User: The target is a YD repeat-containing protein from Pseudomonadota: MSPRFFLSYTGVRLPLQLVEELPEATLRNRNTWFRAEYDAQGALIRVEKIVYGEVEMTHRYTYDSELRLQEAIVTFADEEPQIMRFSEASA

The starting design is a 65-residue minibinder: QPFSKEEALIKLRILLSLNSDPNGELVISEEQMQEIIKYFAERNEEAYEILEEIFEENFGKEHFQ

Here is the predicted structure of the unmutated complex.
Amino acid sequence: MSPRFFLSYTGVRLPLQLVEELPEATLRNRNTWFRAEYDAQGALIRVEKIVYGEVEMTHRYTYDSELRLQEAIVTFADEEPQIMRFSEASA
Amino acid sequence: QPFSKEEALIKLRILLSLNSDPNGELVISEEQMQEIIKYFAERNEEAYEILEEIFEENFGKEHFQ
């Protein structure tokens, strides 16, 4: 599965809504971008914010059978992962 | 829907980190910052108060609404 790259995000909720998709060839002209991976259903399952070639933050998303966000694992750089679980009313 | 303290602090850190430049300085439009503040105002008072201080530092007290 090929990753996709984005310049930015929008909104305030998880999963992130990534915007301004970038061709991979243009990444060398930038110091900051998002690298995204999607599952076969098109749901965002992993995103990394990359700054000066290093991963500053990683999100991994798990969804329930109705495609609602169930869990986000957020890792800042080399810190311990933070786990957030969601009910039907929170996201 | 209120956030627990732990959830609020994680979400706050995520949103601030998403809007920081490579030097770690906050780079965010007033409009986007107000949207974040509004989001937390309904969900967690502690995160809301932190965000108010950050807003005043970046945009001045006269701009906070």
């Amino acid at each position: 599965m090929s990753p996709r790259f984005f310049l930015s995000y929008t909104g305030v909720r998880l999963p992130l809504q990534l915007v301004e998709e970038l061709p991979e060839a243009t990444l060398r002209n930038r110091n900051t971008w998002f690298r995204a991976e999607y599952d076969a259903q098109g749901a965002l399952i992993r995103v990394e914010k990359i700054v000066y070639g290093e991963v500053e933050m990683t999100h991994r998303y798990t969804y329930d059978s109705e495609l609602r966000l169930q869990e986000a694992i957020v890792t800042f750089a080399d810190e311990e992962p933070q786990i957030m679980r969601f009910s039907e009313a929170s996201a | 829907q209120p956030f627990s303290k732990e959830e609020a602090l994680i979400k706050l850190r995520i949103l601030l980190s998403l809007n920081s430049d490579p030097n770690g300085e906050l780079v965010i439009s007033e409009e986007q910052m107000q949207e974040i503040i509004k989001y937390f105002a309904e969900r967690n008072e502690e995160a809301y108060e932190i965000l108010e201080e950050i807003f005043e530092e970046n945009f001045g007290k006269e701009h906070f609404q």

Where do they meet?

Advisor: The binder's first helix lies across target strands bearing F34, M57, V74, F76 and M84, and its backbone hydrogen-bonds to target K49. Its second helix meets the target loop carrying G11, V12 and R13. All structures and effects on binding described here are computed predictions, not laboratory measurements.

User: Taking the best design so far as the parent sequence, what does Q1W/E7R/L18T do in the first round?

Advisor: It gives a large predicted loss, with no reliable placement of the binder. In the parent, L18 on helix 1 nestles among target Y9, L16, F34 and M57, while Q1 rests on target A89 and E7 grazes target R85. Small, polar threonine probably suits that hydrophobic pocket poorly, though the three substitutions cannot be separated.

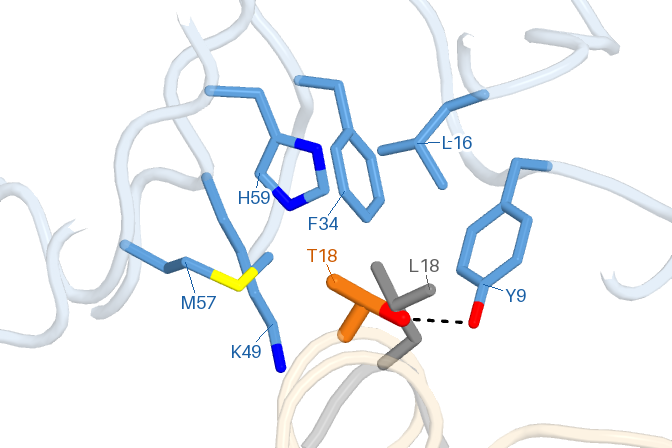
L18T is shown with the old side chain in gray, the new one in orange, and target residues including Y9, L16, F34 and M57 in blue. Throughout, dashed lines are the polar contacts of just the one model drawn; the description keeps to bonds found in a majority of the models.

User: What about S17E/P22G?

Advisor: This pair is computed to be favorable and becomes the parent sequence. Position 17 on helix 1 keeps its backbone hydrogen bond to target K49, but its packing shifts from target M57 to F76. The loop glycine gives up most of proline's contact with target V51 and Y52. Binder I14 also gains target F76 and M84, so the helix may sit better on the strands.

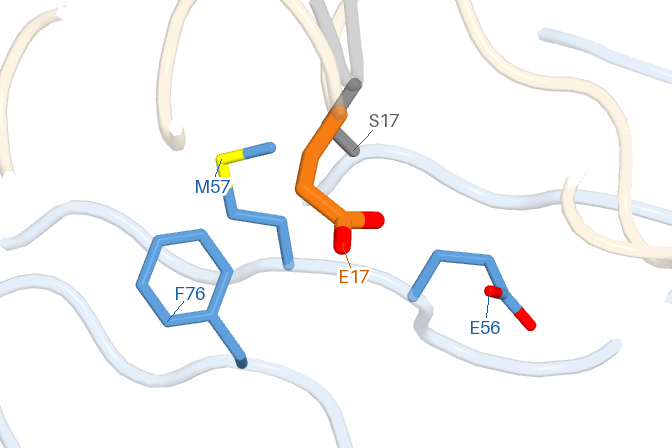
S17E appears beside target E56, M57 and F76.

User: How does R13E/I14R/S20N/E35A fare?

Advisor: The predicted loss is large, and the binding arrangement becomes uncertain. Binder R13 normally forms a salt bridge with target E79, which glutamate would likely repel. I14R puts a charge where isoleucine meets hydrophobic target V74, F76 and M84. Either could hurt, as could altering S20 beside target K49 or E35 beside target V12.

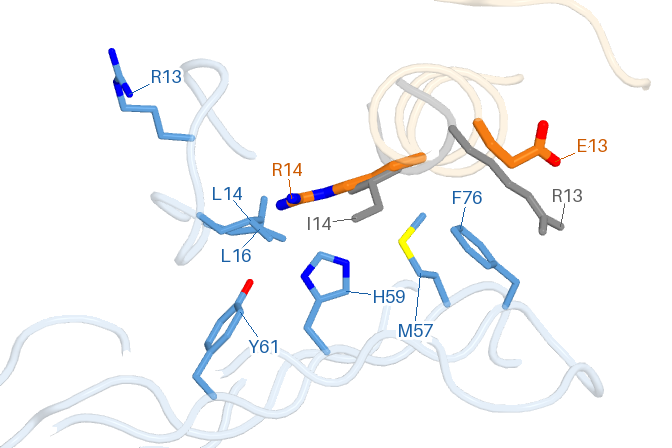
I14R and R13E are overlaid on the parent's pose near target M57, H59 and F76.

User: And I14S/E17W, both on helix 1?

Advisor: They are computed to be strongly unfavorable. S14 hydrogen-bonds to target H59 and still touches target F76, but loses target V74 and M84. W17 spreads over target E56, M57, F76 and A77. That broader contact apparently cannot replace hydrophobic packing at position 14, though the tryptophan may carry its own cost.

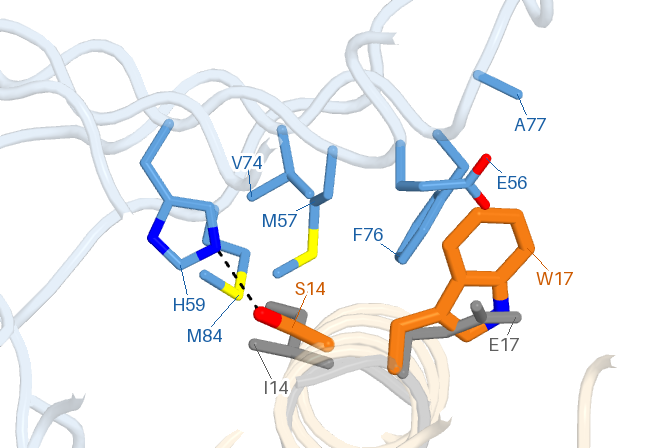
E17W and I14S are shown among target M57, H59, V74, F76 and M84.

User: What comes of E17Q/I36V?

Advisor: A predicted loss. Q17 keeps the backbone bond to target K49 and touches target M57 and F76, while position 36 on helix 2 skims target V12 before and after. Binder I14 loses target M84, but these modest shifts do not clearly explain the result.

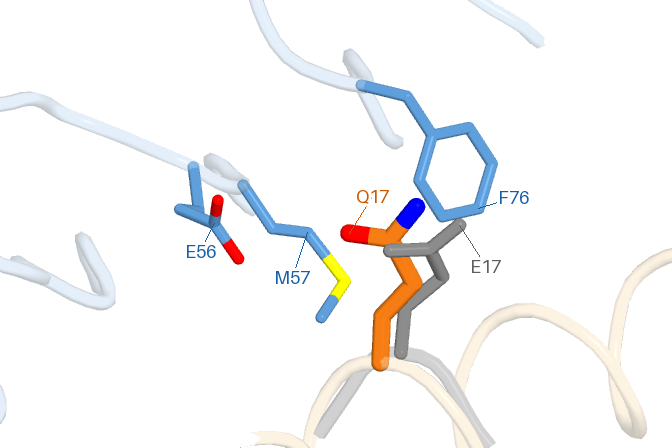
E17Q is drawn with target E56, M57 and F76.

User: What happens with R13W/Y39W/R43W?

Advisor: This round brings a large predicted loss and no dependable pose. Tryptophan cannot reproduce binder R13's salt bridge to target E79. On helix 2, it may be too bulky where Y39 lies against target V12 and R13. Any relief from removing binder R43's positive charge near target R13 seems outweighed.

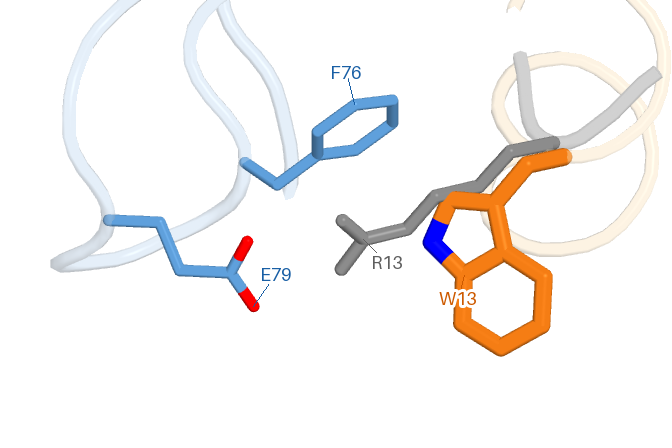
R13W is superimposed on the parent's pose beside target F76 and E79.

User: How about I14W/N19V/S20D/I36W?

Advisor: The set is computed to be highly unfavorable, leaving the binder's position unresolved. Tryptophan may overcrowd the space I14 fills against the strands, and valine cannot make N19's side-chain hydrogen bond to target Y9. The substitutions near target K49 and V12, at 20 and 36 respectively, may contribute too.

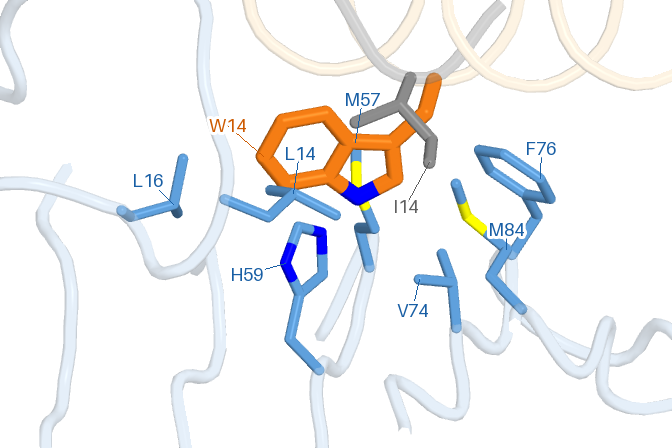
I14W is placed on the parent's pose amid target M57, V74, F76 and M84.

User: What does R13E/S20P/D21G/R43K do?

Advisor: It produces a large predicted loss, without a trustworthy complex. The charge facing target E79 is again reversed, while K43 stays positive. Proline and glycine could also reshape the loop after helix 1, where the backbone of S20 bonds to target K49.

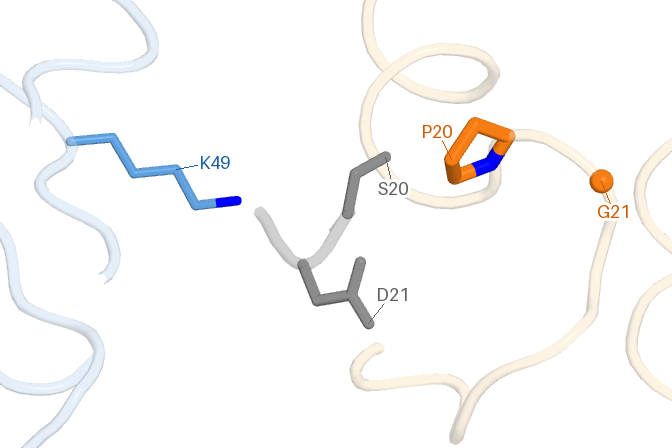
S20P and D21G are laid onto the parent's pose next to target K49.

User: And Q32K/E35H, on helix 2?

Advisor: These are computed to be unfavorable. Q32 hydrogen-bonds to target Y9, whereas K32 bonds to that residue's backbone. H35 only brushes target V12, against which E35 packs. A looser fit along this target loop is a plausible cause.

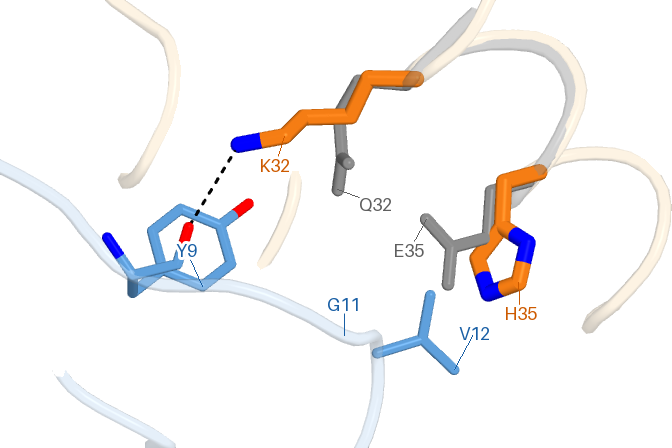
Q32K and E35H appear with target Y9, G11 and V12.

User: What is the effect of I36T/R43I?

Advisor: Predicted binding is essentially unchanged, so the parent sequence stays. T36, like isoleucine, hardly reaches target V12. I43 removes a like charge near target R13 but makes no lasting contact. Elsewhere, I14 trades target M84 for M57, and helix 2 gains packing on target Y9 and G11. The charge repulsion may therefore be a minor burden.

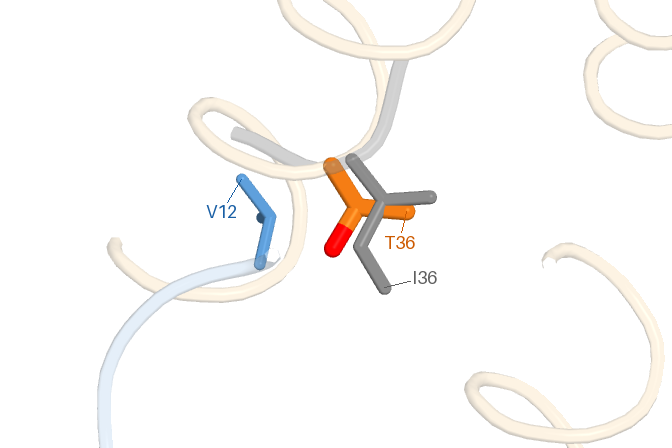
I36T is shown beside target V12.

User: How does L15Q/E17Q/N19A turn out?

Advisor: It is a large predicted loss. On helix 1, Q15 exchanges leucine's packing on target V12 for a bond to its backbone. A19 loses the hydrogen bond and most of the contact with target Y9. Q17 makes the same contacts as in its earlier, milder loss, suggesting that position 15 or 19 adds to the cost.

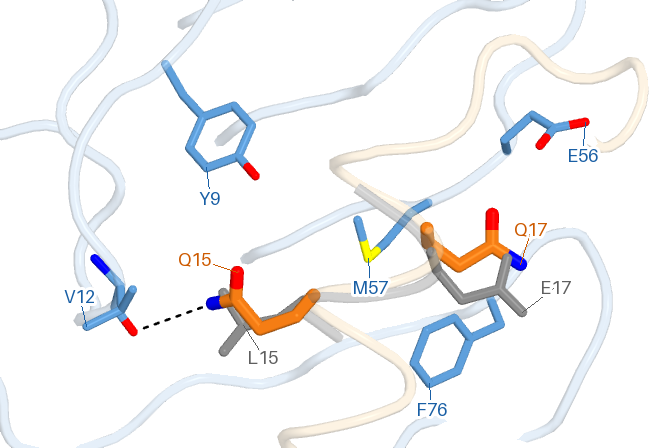
E17Q and L15Q are drawn with target Y9, V12, M57 and F76.

User: What about R13L/E35H/Y39H?

Advisor: The combination is computed to be strongly unfavorable. L13 has no salt bridge to target E79 and scarcely meets target F76, which binder I14 also loses. H35 and H39 both touch target V12, but H39 lacks tyrosine's contact with target R13. Both helices appear to lose support.

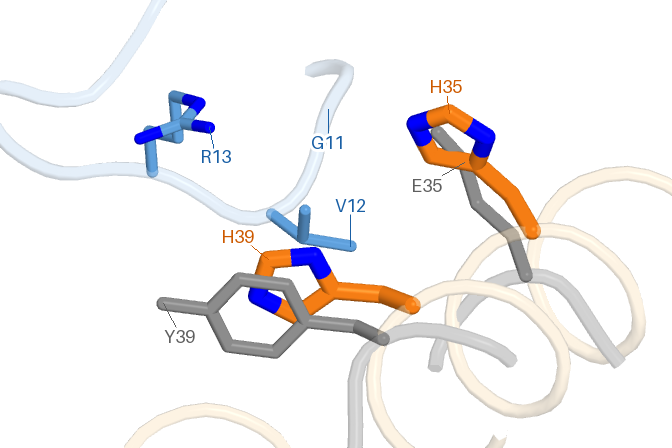
Y39H and E35H face target G11, V12 and R13.

User: What follows from I10L/K11Y/F64K?

Advisor: There is no appreciable predicted change, and the parent sequence is retained. On helix 1, L10 adds target F76 and Q82 to the existing contact with target M84. Y11 keeps lysine's contact with target M84 and hydrogen-bonds to the backbone of target V12 and L14. Binder I14 loses target M84, and loop position 64 stays off the interface. Added contacts alone evidently do not ensure a gain.

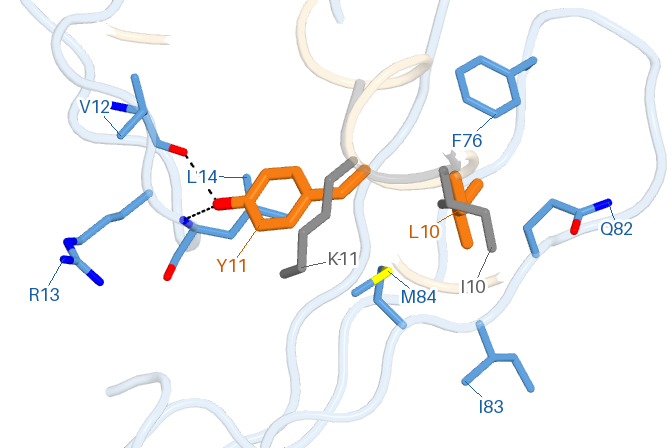
K11Y and I10L appear among target V12, L14, F76, Q82 and M84.

User: And I10L/Q32H/F55Y?

Advisor: This is a predicted gain, and all three substitutions enter the parent sequence. L10 again spans target F76, Q82 and M84. H32 replaces glutamine's hydrogen bond to target Y9 with packing on that residue and a bond to the backbone of target G11. Target V12 gains binder I36 and loses binder L15. Position 55, on helix 3, has no stable target contact. Since I10L also appears in a neutral round, its companions probably matter.

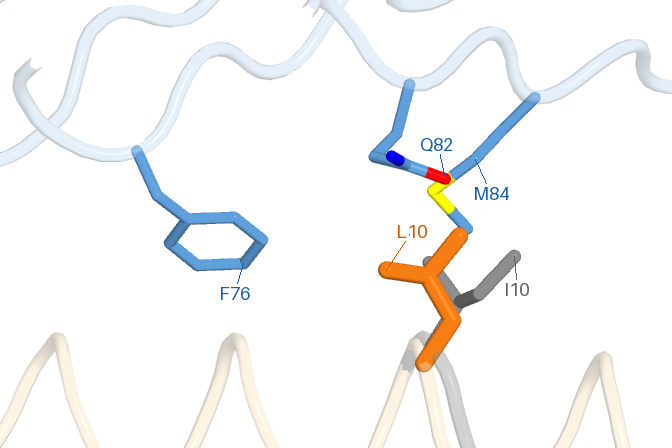
I10L is shown against target F76, Q82 and M84.

User: What does K11Y/L12M/S20R/Y39F do?

Advisor: It is computed to be favorable and is carried forward. Y11 again adds bonds to the backbone of target V12 and L14 while touching target M84, plausibly linking loop and strand. F39 preserves the packing on target V12 and R13, suggesting that tyrosine's hydroxyl is dispensable. R20 keeps the backbone bond to target K49, and position 12 remains without a steady partner. Binder L15 regains target V12, while I14 loses target M84. No single substitution can take the credit.

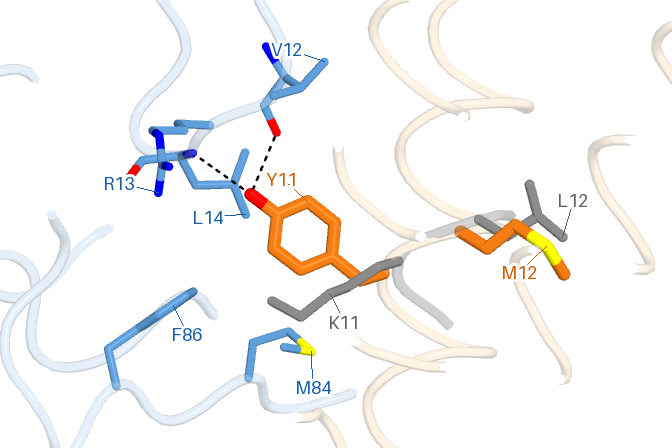
K11Y and L12M are drawn with target V12, L14, M84 and F86.

User: How does E7Y/L18V/F39L fare?

Advisor: A large predicted loss results. Y7 makes fuller contact with target M84, but the shorter V18 no longer reaches target L16 and H59, and L39 loses target R13. Binder Y11 also drops its bond to target L14, and E35 and I36 lose their packing on target V12. An underfilled pocket at 18 would fit the earlier threonine result.

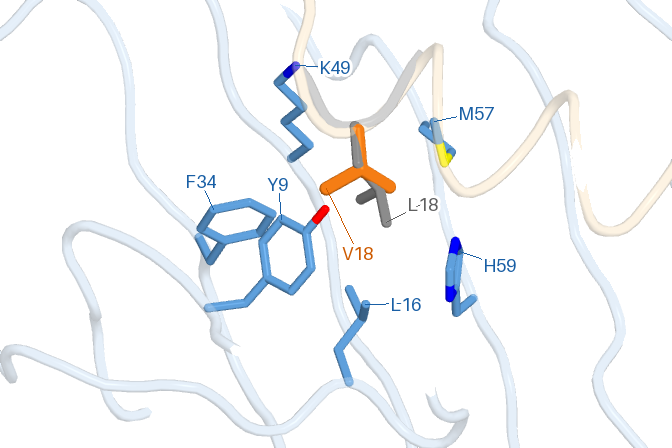
L18V sits among target Y9, L16, F34, M57 and H59.

User: Which design is best overall?

Advisor: The one carrying I10L/K11Y/L12M/S17E/S20R/P22G/Q32H/Y39F/F55Y, a large predicted gain over the start with a confidently modelled interface. Its sequence is: QPFSKEEALLYMRILLELNRDGNGELVISEEHMQEIIKFFAERNEEAYEILEEIYEENFGKEHFQ

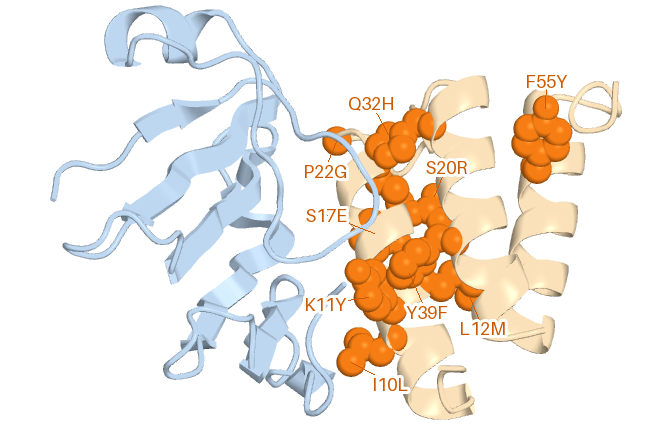
The final complex shows the target in pale blue and the binder in pale orange, with side chains that differ from the start as orange spheres.

User: What does this target want from a binder?

Advisor: The predictions favor a hydrophobic helix face against the strands: leucine at 18 in the pocket around target F34, isoleucine at 14 on target V74 and F76, and leucine at 10 reaching target M84. Around it, they favor binder R13 paired with target E79, N19 bonded to target Y9, glutamate at 17, and a backbone at 17, 18 and 20 that meets target K49. Along the target's loop, they favor rings at binder positions 11, 32 and 39, with L15 on target V12.

Because substitutions come in groups, individual preferences remain inferences. The predictions argue against shrinking 18, making 14 polar or very bulky, removing the positive charge at 13, replacing N19 with a small nonpolar residue, or giving up the six-membered aromatic ring at 39.